# Side-chain swaps in a minibinder against a mycobacterial glycosyltransferase

The target is a glycosyltransferase from Mycobacterium, possibly one domain of it.

Target sequence: MKFVLAAHGTRGDIEPCATVGAELRRRGHDVRMAVPPNLVGFVDAAGVPAVSYGPDTREQVVAVADFTHNALKVQNPVNFMRDLRELFVDGWAEMSRTLTSLADGADLLVTGQTYHGVVANVAEYYDIPVAGLHHFPVRVNGQLGVP

Starting binder: GEEFRRRLEKLEAKYSEILYPIYLQMAEVLDRLGEALKEGDKPEIARALRELEDLLKKEDEVNMEFDKEFDKLFEEYLREMEEEERRGGSH

Predicted starting complex, target first:
């Protein structure tokens, strides 16, 4: 089977998917990963083919630190909210294109929590099931409204 | 410092060893889920989904234990930094 695992976040957020992906590959499956640019090397070292997608998480950390610094100097909530929004929605179109290219012929998409909506949109486009390695494990079943 | 990093590396190695079998089981469940979805085997799909949910709960429990041990280690680190400041005064 072909699995596409998409994860975005820090190394701690990527490592679960990379470990799962490496084992699926050891089982003889075609496994592809999409991860932040700064973590492609980490996933490659784990033995899973990876492409970069989405923003560099080091850049996001720096941008949050700059926001904190600016908030202490100048209280401008409109600029703060706009810049914060840009950190999290920037590059959505690029992420969608990358995952769309990667997911062609995939049997299952697997997603982490961050940007799972982009993965779900690609899965819907190909009519491919998606499983989450977070509190909502599979959209095909769709029912994990956990109390 | 150097002792904190050494202790943190040891703690991370301990929890990586505990988590590794859970991730192997997640891979096995995803393998069965993928096959069941291709075959339209609804009972197997439901079983695989329950197993995946249970594995995610186990992972959360392990991460909570890691967080507790990390907090203790970090408190010791902060105490050691305060003692170094009283003794040497870096600034």
């Amino acid at each position: 089977m072909k699995f596409v695992l998409a994860a975005h976040g820090t190394r701690g957020d990527i490592e679960p998917c990379a470990t799962v992906g490496a084992e699926l590959r050891r089982r003889g499956h075609d496994v592809r990963m999409a991860v932040p640019p700064n973590l492609v090397g980490f996933v490659d070292a784990a033995g899973v083919p990876a492409v970069s997608y989405g923003p560099d998480t080091r850049e996001q950390v720096v941008a949050v630190a700059d926001f904190t610094h600016n908030a202490l100097k100048v209280q401008n909530p409109v600029n703060f909210m706009r810049d914060l929004r840009e950190l999290f929605v920037d590059g959505w179109a690029e992420m969608s294109r990358t995952l769309t290219s990667l997911a062609d012929g995939a049997d299952l998409l697997v997603t982490g929590q961050t940007y799972h909506g982009v993965v779900a949109n690609v899965a819907e486009y190909y009519d491919i099931p998606v499983a989450g390695l977070h509190h909502f494990p599979v959209r095909v079943n769709g029912q994990l409204g956990v109390p | 410092g150097e002792e904190f990093r050494r202790r943190l590396e040891k703690l991370e190695a301990k929890y990586s060893e505990i988590l590794y079998p859970i991730y192997l089981q997640m891979a096995e469940v995803l393998d069965r889920l993928g096959e069941a979805l291709k075959e339209g085997d609804k009972p197997e799909i439901a079983r695989a989904l329950r197993e995946l949910e249970d594995l995610l709960k186990k992972e959360d429990e392990v991460n909570m234990e890691f967080d507790k041990e990390f907090d203790k280690l970090f408190e010791e680190y902060l105490r050691e930094m305060e003692e170094e400041e009283r003794r040497g005064g870096s600034h």

All structures and binding outcomes here are computed predictions, with no affinity measurements behind them.

## The target's Gly132 loop and neighbouring surfaces

Round 1 makes the binder swaps Leu56Asn/Phe74Tyr. In the second helix, Leu56 rests against the target's Leu133, while Phe74 has no lasting contact. Predicted engagement of the target intensifies, and this variant becomes the current lead. Asn56 hydrogen-bonds to the backbone of target Gly132, and Tyr74 stays out of contact. A small amide suits exposed loop backbone, so Asn56 is the likelier contributor, though the swaps are not tested separately.

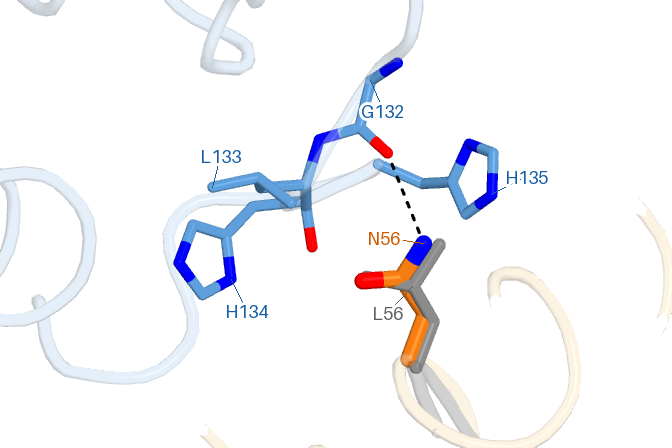
Leu56Asn near target Gly132, Leu133, His134 and His135, with the old binder laid onto the new pose, the old side chain gray, the new one orange and target residues blue. These views use one predicted model apiece and draw its polar contacts as dashes; only those that persist from model to model count as bonds in the text.

Round 2 tries Gly34Ala/Ser90Pro. Gly34, in the binder's first helix, grazes target Met1, and Ser90 sits by the C-terminus without a stable contact. With these swaps, engagement will likely be preserved, so the lead stays. The added methyl of Ala34 meets target Met1, Phe3 and Leu108, while Pro90 engages nothing. Binder Asn63 loses its hydrogen bond to target Arg139. The extra hydrophobic contact brings no evident net gain.

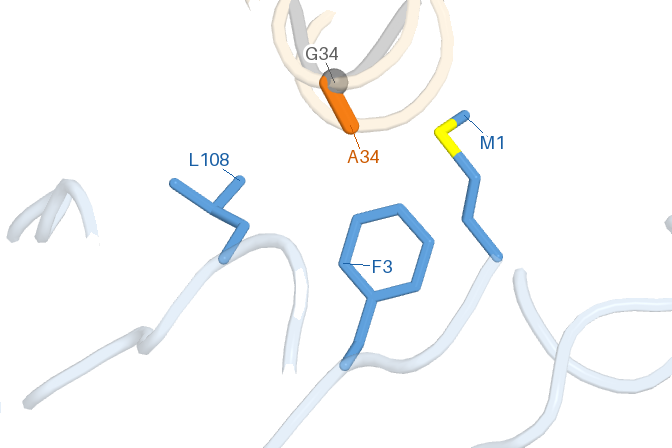
Gly34Ala beside target Met1, Phe3 and Leu108.

Round 3 reverses a charge in the second helix with Glu59Lys. The glutamate only brushes target Pro16 and His134. The swap is predicted to weaken binding and is dropped. Lys59 skims target Leu133, and the binder repositions. Its Asn56 gains contact with target His134, but its Leu30 leaves target Leu24 and the bond to Arg139 goes. Glu59 may help set the binding orientation more than its light contacts suggest.

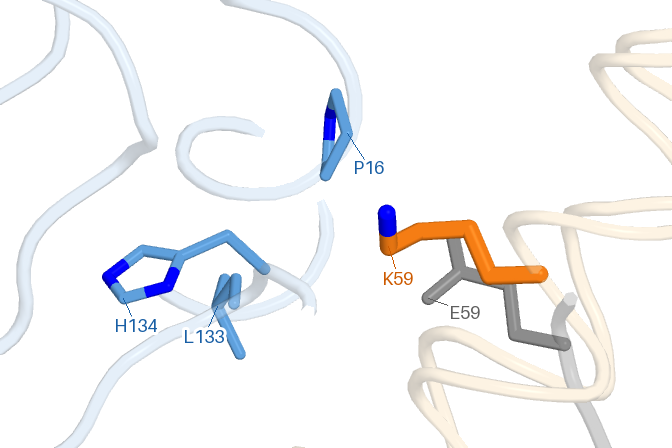
Glu59Lys near target Pro16, Leu133 and His134.

Round 4 tests Asn63Glu, replacing the binder residue that hydrogen-bonds to target Arg139. The variant is modelled as about as good a binder as the current lead and is not kept. Glu63 lies against Arg139 and forms a salt bridge with it. The charges are complementary, but the cost of removing water from them may cancel the benefit.

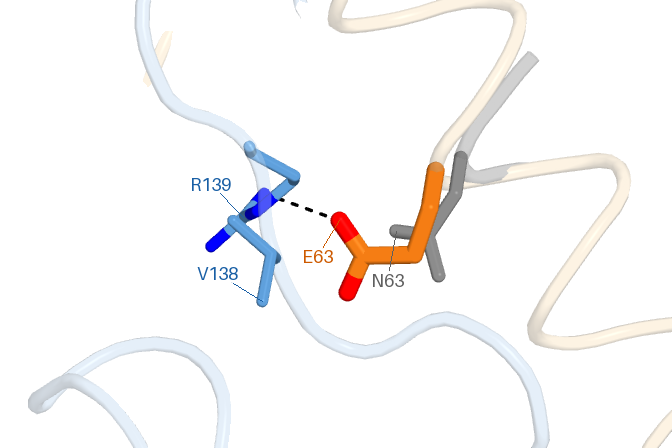
Asn63Glu beside target Val138 and Arg139.

Round 5 combines Leu30Met/Glu59Gln. Binder Leu30 nestles against target Leu24 and Val110, and Glu59 lightly meets Pro16 and His134. Computed engagement wanes sharply, and both swaps are discarded. Met30 reaches target Val20 and Leu133 as well as the old partners, and Gln59 hydrogen-bonds to the His134 backbone. The binder moves, bringing Asn56 against target His134 and breaking the bond to Arg139. Both replacements of Glu59 remove its negative charge and accompany a shift, suggesting that the charge matters, although the longer, more flexible methionine could also be responsible.

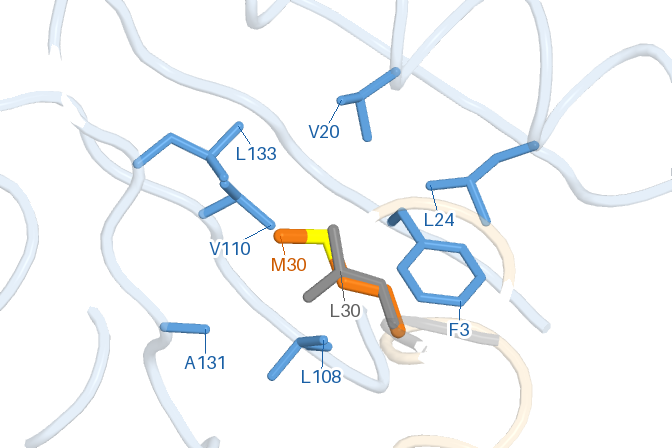
Leu30Met among target Val20, Leu24, Val110 and Leu133.

Round 6 introduces Leu52Tyr/Asp60Tyr in the second helix. Leu52 skims target Ala131, Gly132 and Leu133, while Asp60 has no consistent partner. Engagement is expected to hold about level, and the lead is unchanged. Tyr52 lies along target Ala131 and Gly132 and hydrogen-bonds to the Gly132 backbone; Tyr60 finds no partner. In the first helix, Tyr23 replaces Met26 against target Val20, and Leu30 trades target Val110 for Leu108. The Arg139 bond is also lost, so gains and losses may balance.

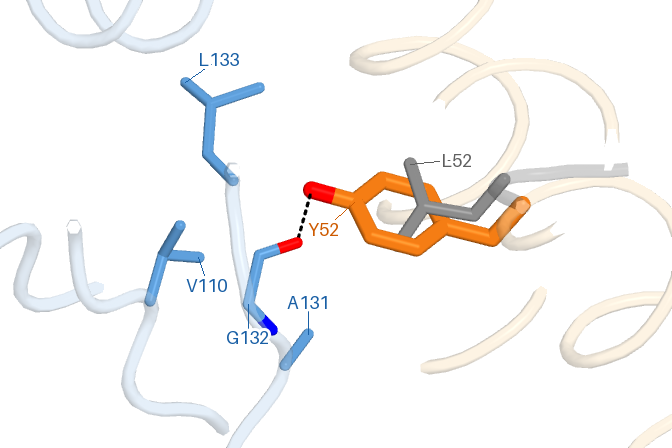
Leu52Tyr near target Val110, Ala131, Gly132 and Leu133.

## Along the binder's first helix

Round 7 makes Glu12Trp/Leu33Ala. Binder Glu12 just reaches target Gly142, and Leu33 leans on target Leu108. The pair weakens predicted binding and is set aside. Trp12 merely grazes target Glu15, and Ala33 falls out of contact. The binder settles differently, with Leu37 taking up target Leu108, Asn56 bonding to the His134 backbone and Asn63 releasing Arg139. Shortening Leu33 plausibly removes useful hydrophobic support, but the tryptophan may contribute too.

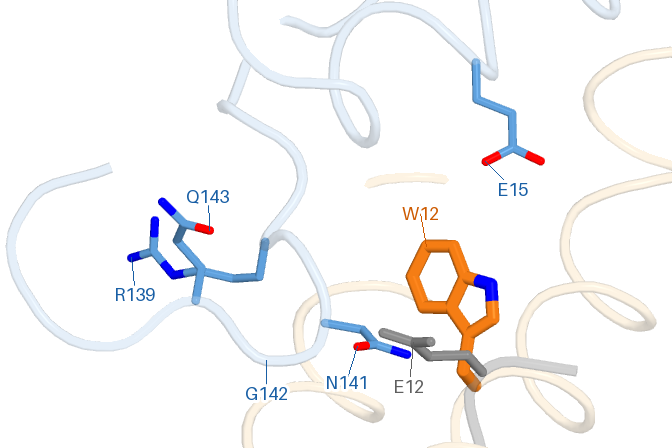
Glu12Trp near target Glu15, Arg139, Gly142 and Gln143.

Round 8 tries Leu24Tyr, where the binder's leucine rests against target Glu23. In the model, the variant binds about as well as the current lead, which stays. Tyr24 keeps the same partner. Binder Tyr20 gains a hydrogen bond to target Glu15, while the bond to Arg139 disappears. This position apparently has room for a ring but gains little from one.

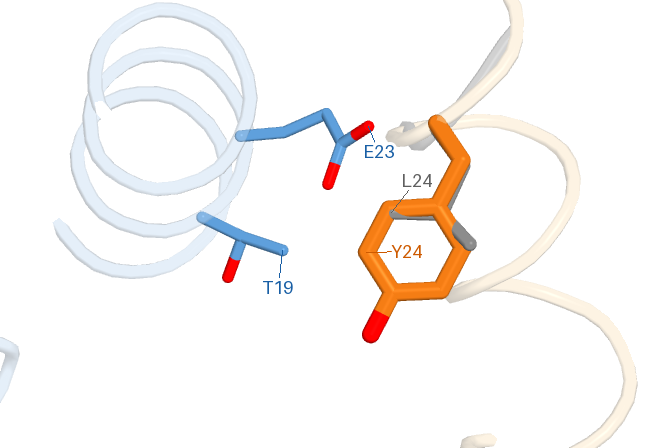
Leu24Tyr beside target Thr19 and Glu23.

## The target's loop backbone and helix face

Round 9 tests Asn56Tyr, replacing the binder amide that bonds to the backbone of target Gly132. Predicted engagement falls steeply, so Asn56 is retained. Tyr56 spreads across target Leu133, His134 and His135, but the Gly132 bond is gone, the binder is displaced and the Arg139 bond is lost. Taken with the original leucine, this suggests that a compact hydrogen-bonding group suits the spot better than nonpolar or aromatic bulk.

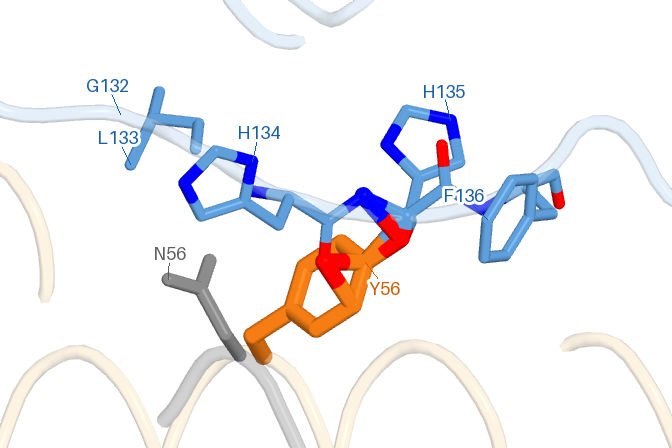
Asn56Tyr beside the target loop from Gly132 to Phe136.

Round 10 pairs Ala27Asn/Asp67Phe. Binder Ala27 tucks against Val20, Glu23 and Leu24 on a target helix, while Asp67 makes no regular contact. Engagement will likely be severely impaired, and the pair is dropped. No reliable bound arrangement emerges, so new contacts cannot be assigned. A larger, polar side chain probably fits poorly in the snug space around Ala27, though an effect of Phe67 cannot be excluded.

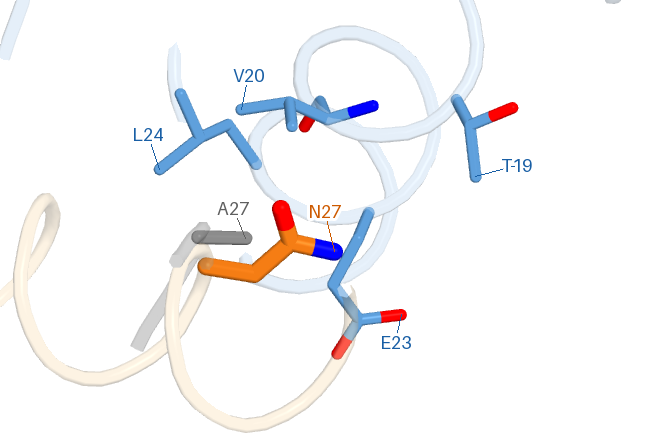
Ala27Asn near target Thr19, Val20, Glu23 and Leu24, with the variant laid onto the earlier design's pose.

Round 11 makes Asp31Val/Leu52His. Binder Asp31 forms a salt bridge with target Arg27 and both touches and hydrogen-bonds to His29. Leu52 brushes the target from Ala131 to Leu133. These swaps greatly weaken predicted binding, and neither is kept. Val31 touches target Met1 and His29 but cannot supply the polar bonds, while His52 meets Gly132 and bonds to its backbone. Binder Glu35 and Lys38 gain contacts with target Met1 and Asp107, respectively, but Ala27 leaves target Val20 and Leu30 trades target Leu24 for Leu108. Since a tyrosine making a similar bond at position 52 is tolerated, losing Asp31 is the likelier cause.

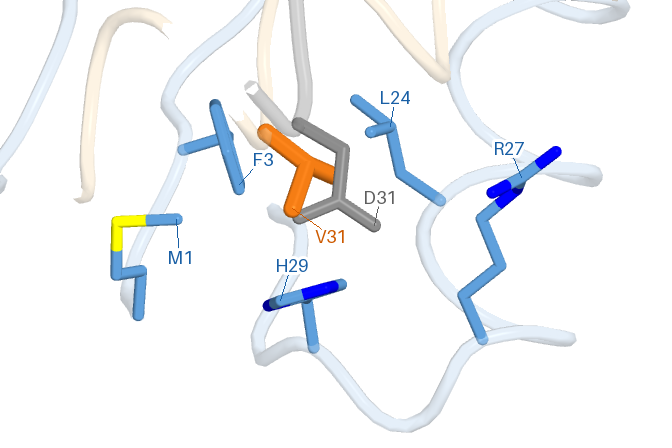
Asp31Val near target Met1, Arg27 and His29.

Round 12 tries Leu49Arg, at a second-helix position with no persistent target contact. The variant is predicted to be a better binder than the current lead and takes its place. Arg49 hydrogen-bonds to the backbone of target Val130. Binder Asn56 now also lies against target His134 and bonds to its backbone, while Asn63 lets go of Arg139. Arginine's length and hydrogen-bond donors probably let it reach a strand that leucine cannot engage. The His134 contacts also appear in weaker variants, so they are unlikely to explain the gain alone.

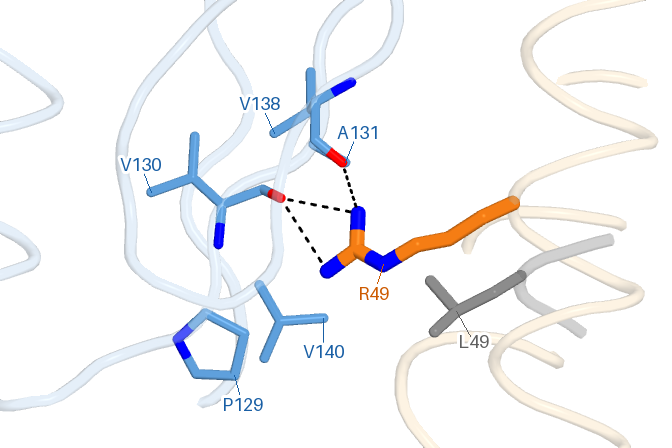
Leu49Arg near target Pro129, Val130, Ala131, Val138 and Val140.

## Around the rim of the interface

Round 13 tests Asp60Ala. In the current lead, which now carries Arg49, binder Asp60 rests against target His135. Modelled engagement persists essentially unchanged, and the swap is not adopted. Ala60 keeps only a faint contact with His135, suggesting that neither the aspartate's charge nor its reach contributes much.

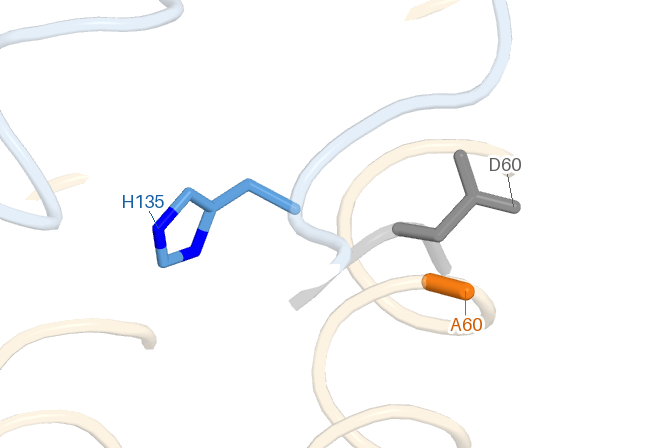
Asp60Ala beside target His135.

Round 14 combines Gly34Ala/Asn63Ile. Binder Gly34 grazes target Met1, and Asn63 no longer has a regular partner. Engagement will likely be preserved, so the lead stands. Ala34 again meets target Met1, Phe3 and Leu108, and Ile63 stays out of contact. Binder Tyr23 gains target Val20, but Leu30 loses target Leu24 and Lys38 loses target Met1. The added methyl may simply redistribute contacts along the helix.

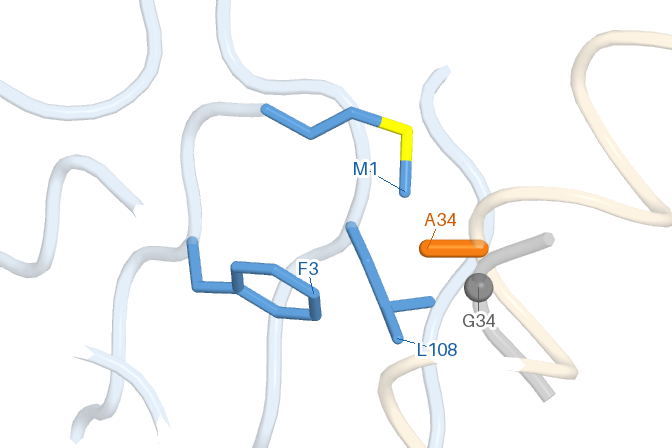
Gly34Ala next to target Met1, Phe3 and Leu108.

Round 15 makes Ser16Asp, at a first-helix position without a lasting target contact. The swap leaves predicted binding about the same and is not carried forward. Asp16 finds no partner either, so the added charge probably remains in solvent.

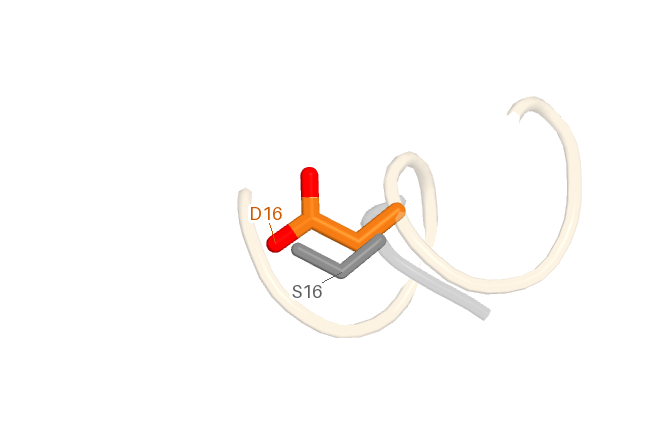
Ser16Asp, with no target residue close enough to be drawn.

Round 16 tries Tyr20Phe/Ala27Val. Binder Tyr20 lies against target Thr19, and Ala27 fits against target Val20, Glu23 and Leu24. The variant is computed to be a worse binder than the current lead and is dropped. Phe20 keeps Thr19, and Val27 adds target Arg27 to the alanine's partners. Binder Glu28 gains a salt bridge to that arginine, and Tyr23 and Leu52 gain target His135 and Leu133. However, binder Met26, Leu30 and Asp31 lose their close fit with target Val20, Val110 and His29, respectively. Branched valine may wedge the helices apart, consistent with the asparagine result, though the missing tyrosine hydroxyl could also matter.

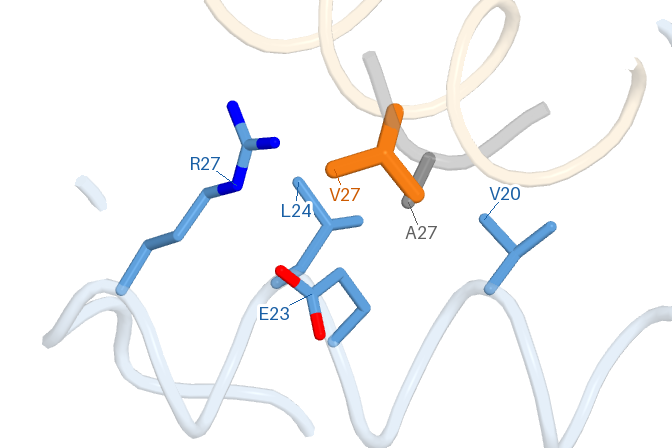
Ala27Val against target Val20, Glu23, Leu24 and Arg27.

## What the target wants from a binder

The best design carries Leu49Arg/Leu56Asn/Phe74Tyr. It is predicted to bind far better than the starting binder, with a confidently modelled interface.

Final binder: GEEFRRRLEKLEAKYSEILYPIYLQMAEVLDRLGEALKEGDKPEIARARRELEDLNKKEDEVNMEFDKEFDKLYEEYLREMEEEERRGGSH

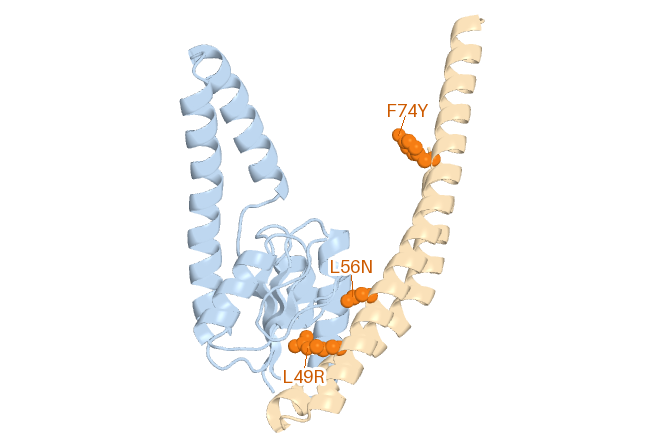
The whole final complex, with the target pale blue, the binder pale orange and the side chains that differ from the start as orange spheres.

The predictions favor a first helix that fits closely against a largely hydrophobic surface. Binder Tyr20 and Tyr23 cover target Thr19 and Pro16, Met26 meets Val20 and Leu133, and Leu30, Leu33 and Leu37 rest on Val110, Leu108 and Pro129. They also favor a small residue at binder position 27 and an aspartate at 31 to pair with target Arg27 and His29, although the evidence for both comes from paired swaps.

On the second helix, the predictions favor polar side chains that bond to the target's backbone: a long arginine at 49 for Val130 and a compact asparagine at 56 for Gly132 and His134. Glutamate is the preferred residue tested at 59. Binder positions 16, 24, 34, 60 and 63 tolerate the swaps tried without a predicted gain, and the bond to target Arg139 appears dispensable.

The changes to avoid, by these predictions, are an aromatic ring at 56, a positive charge at 59, and probably enlarging Ala27, shortening Leu33 or removing the charge of Asp31. Additional contacts are a poor guide here when they come with a disturbed fit elsewhere.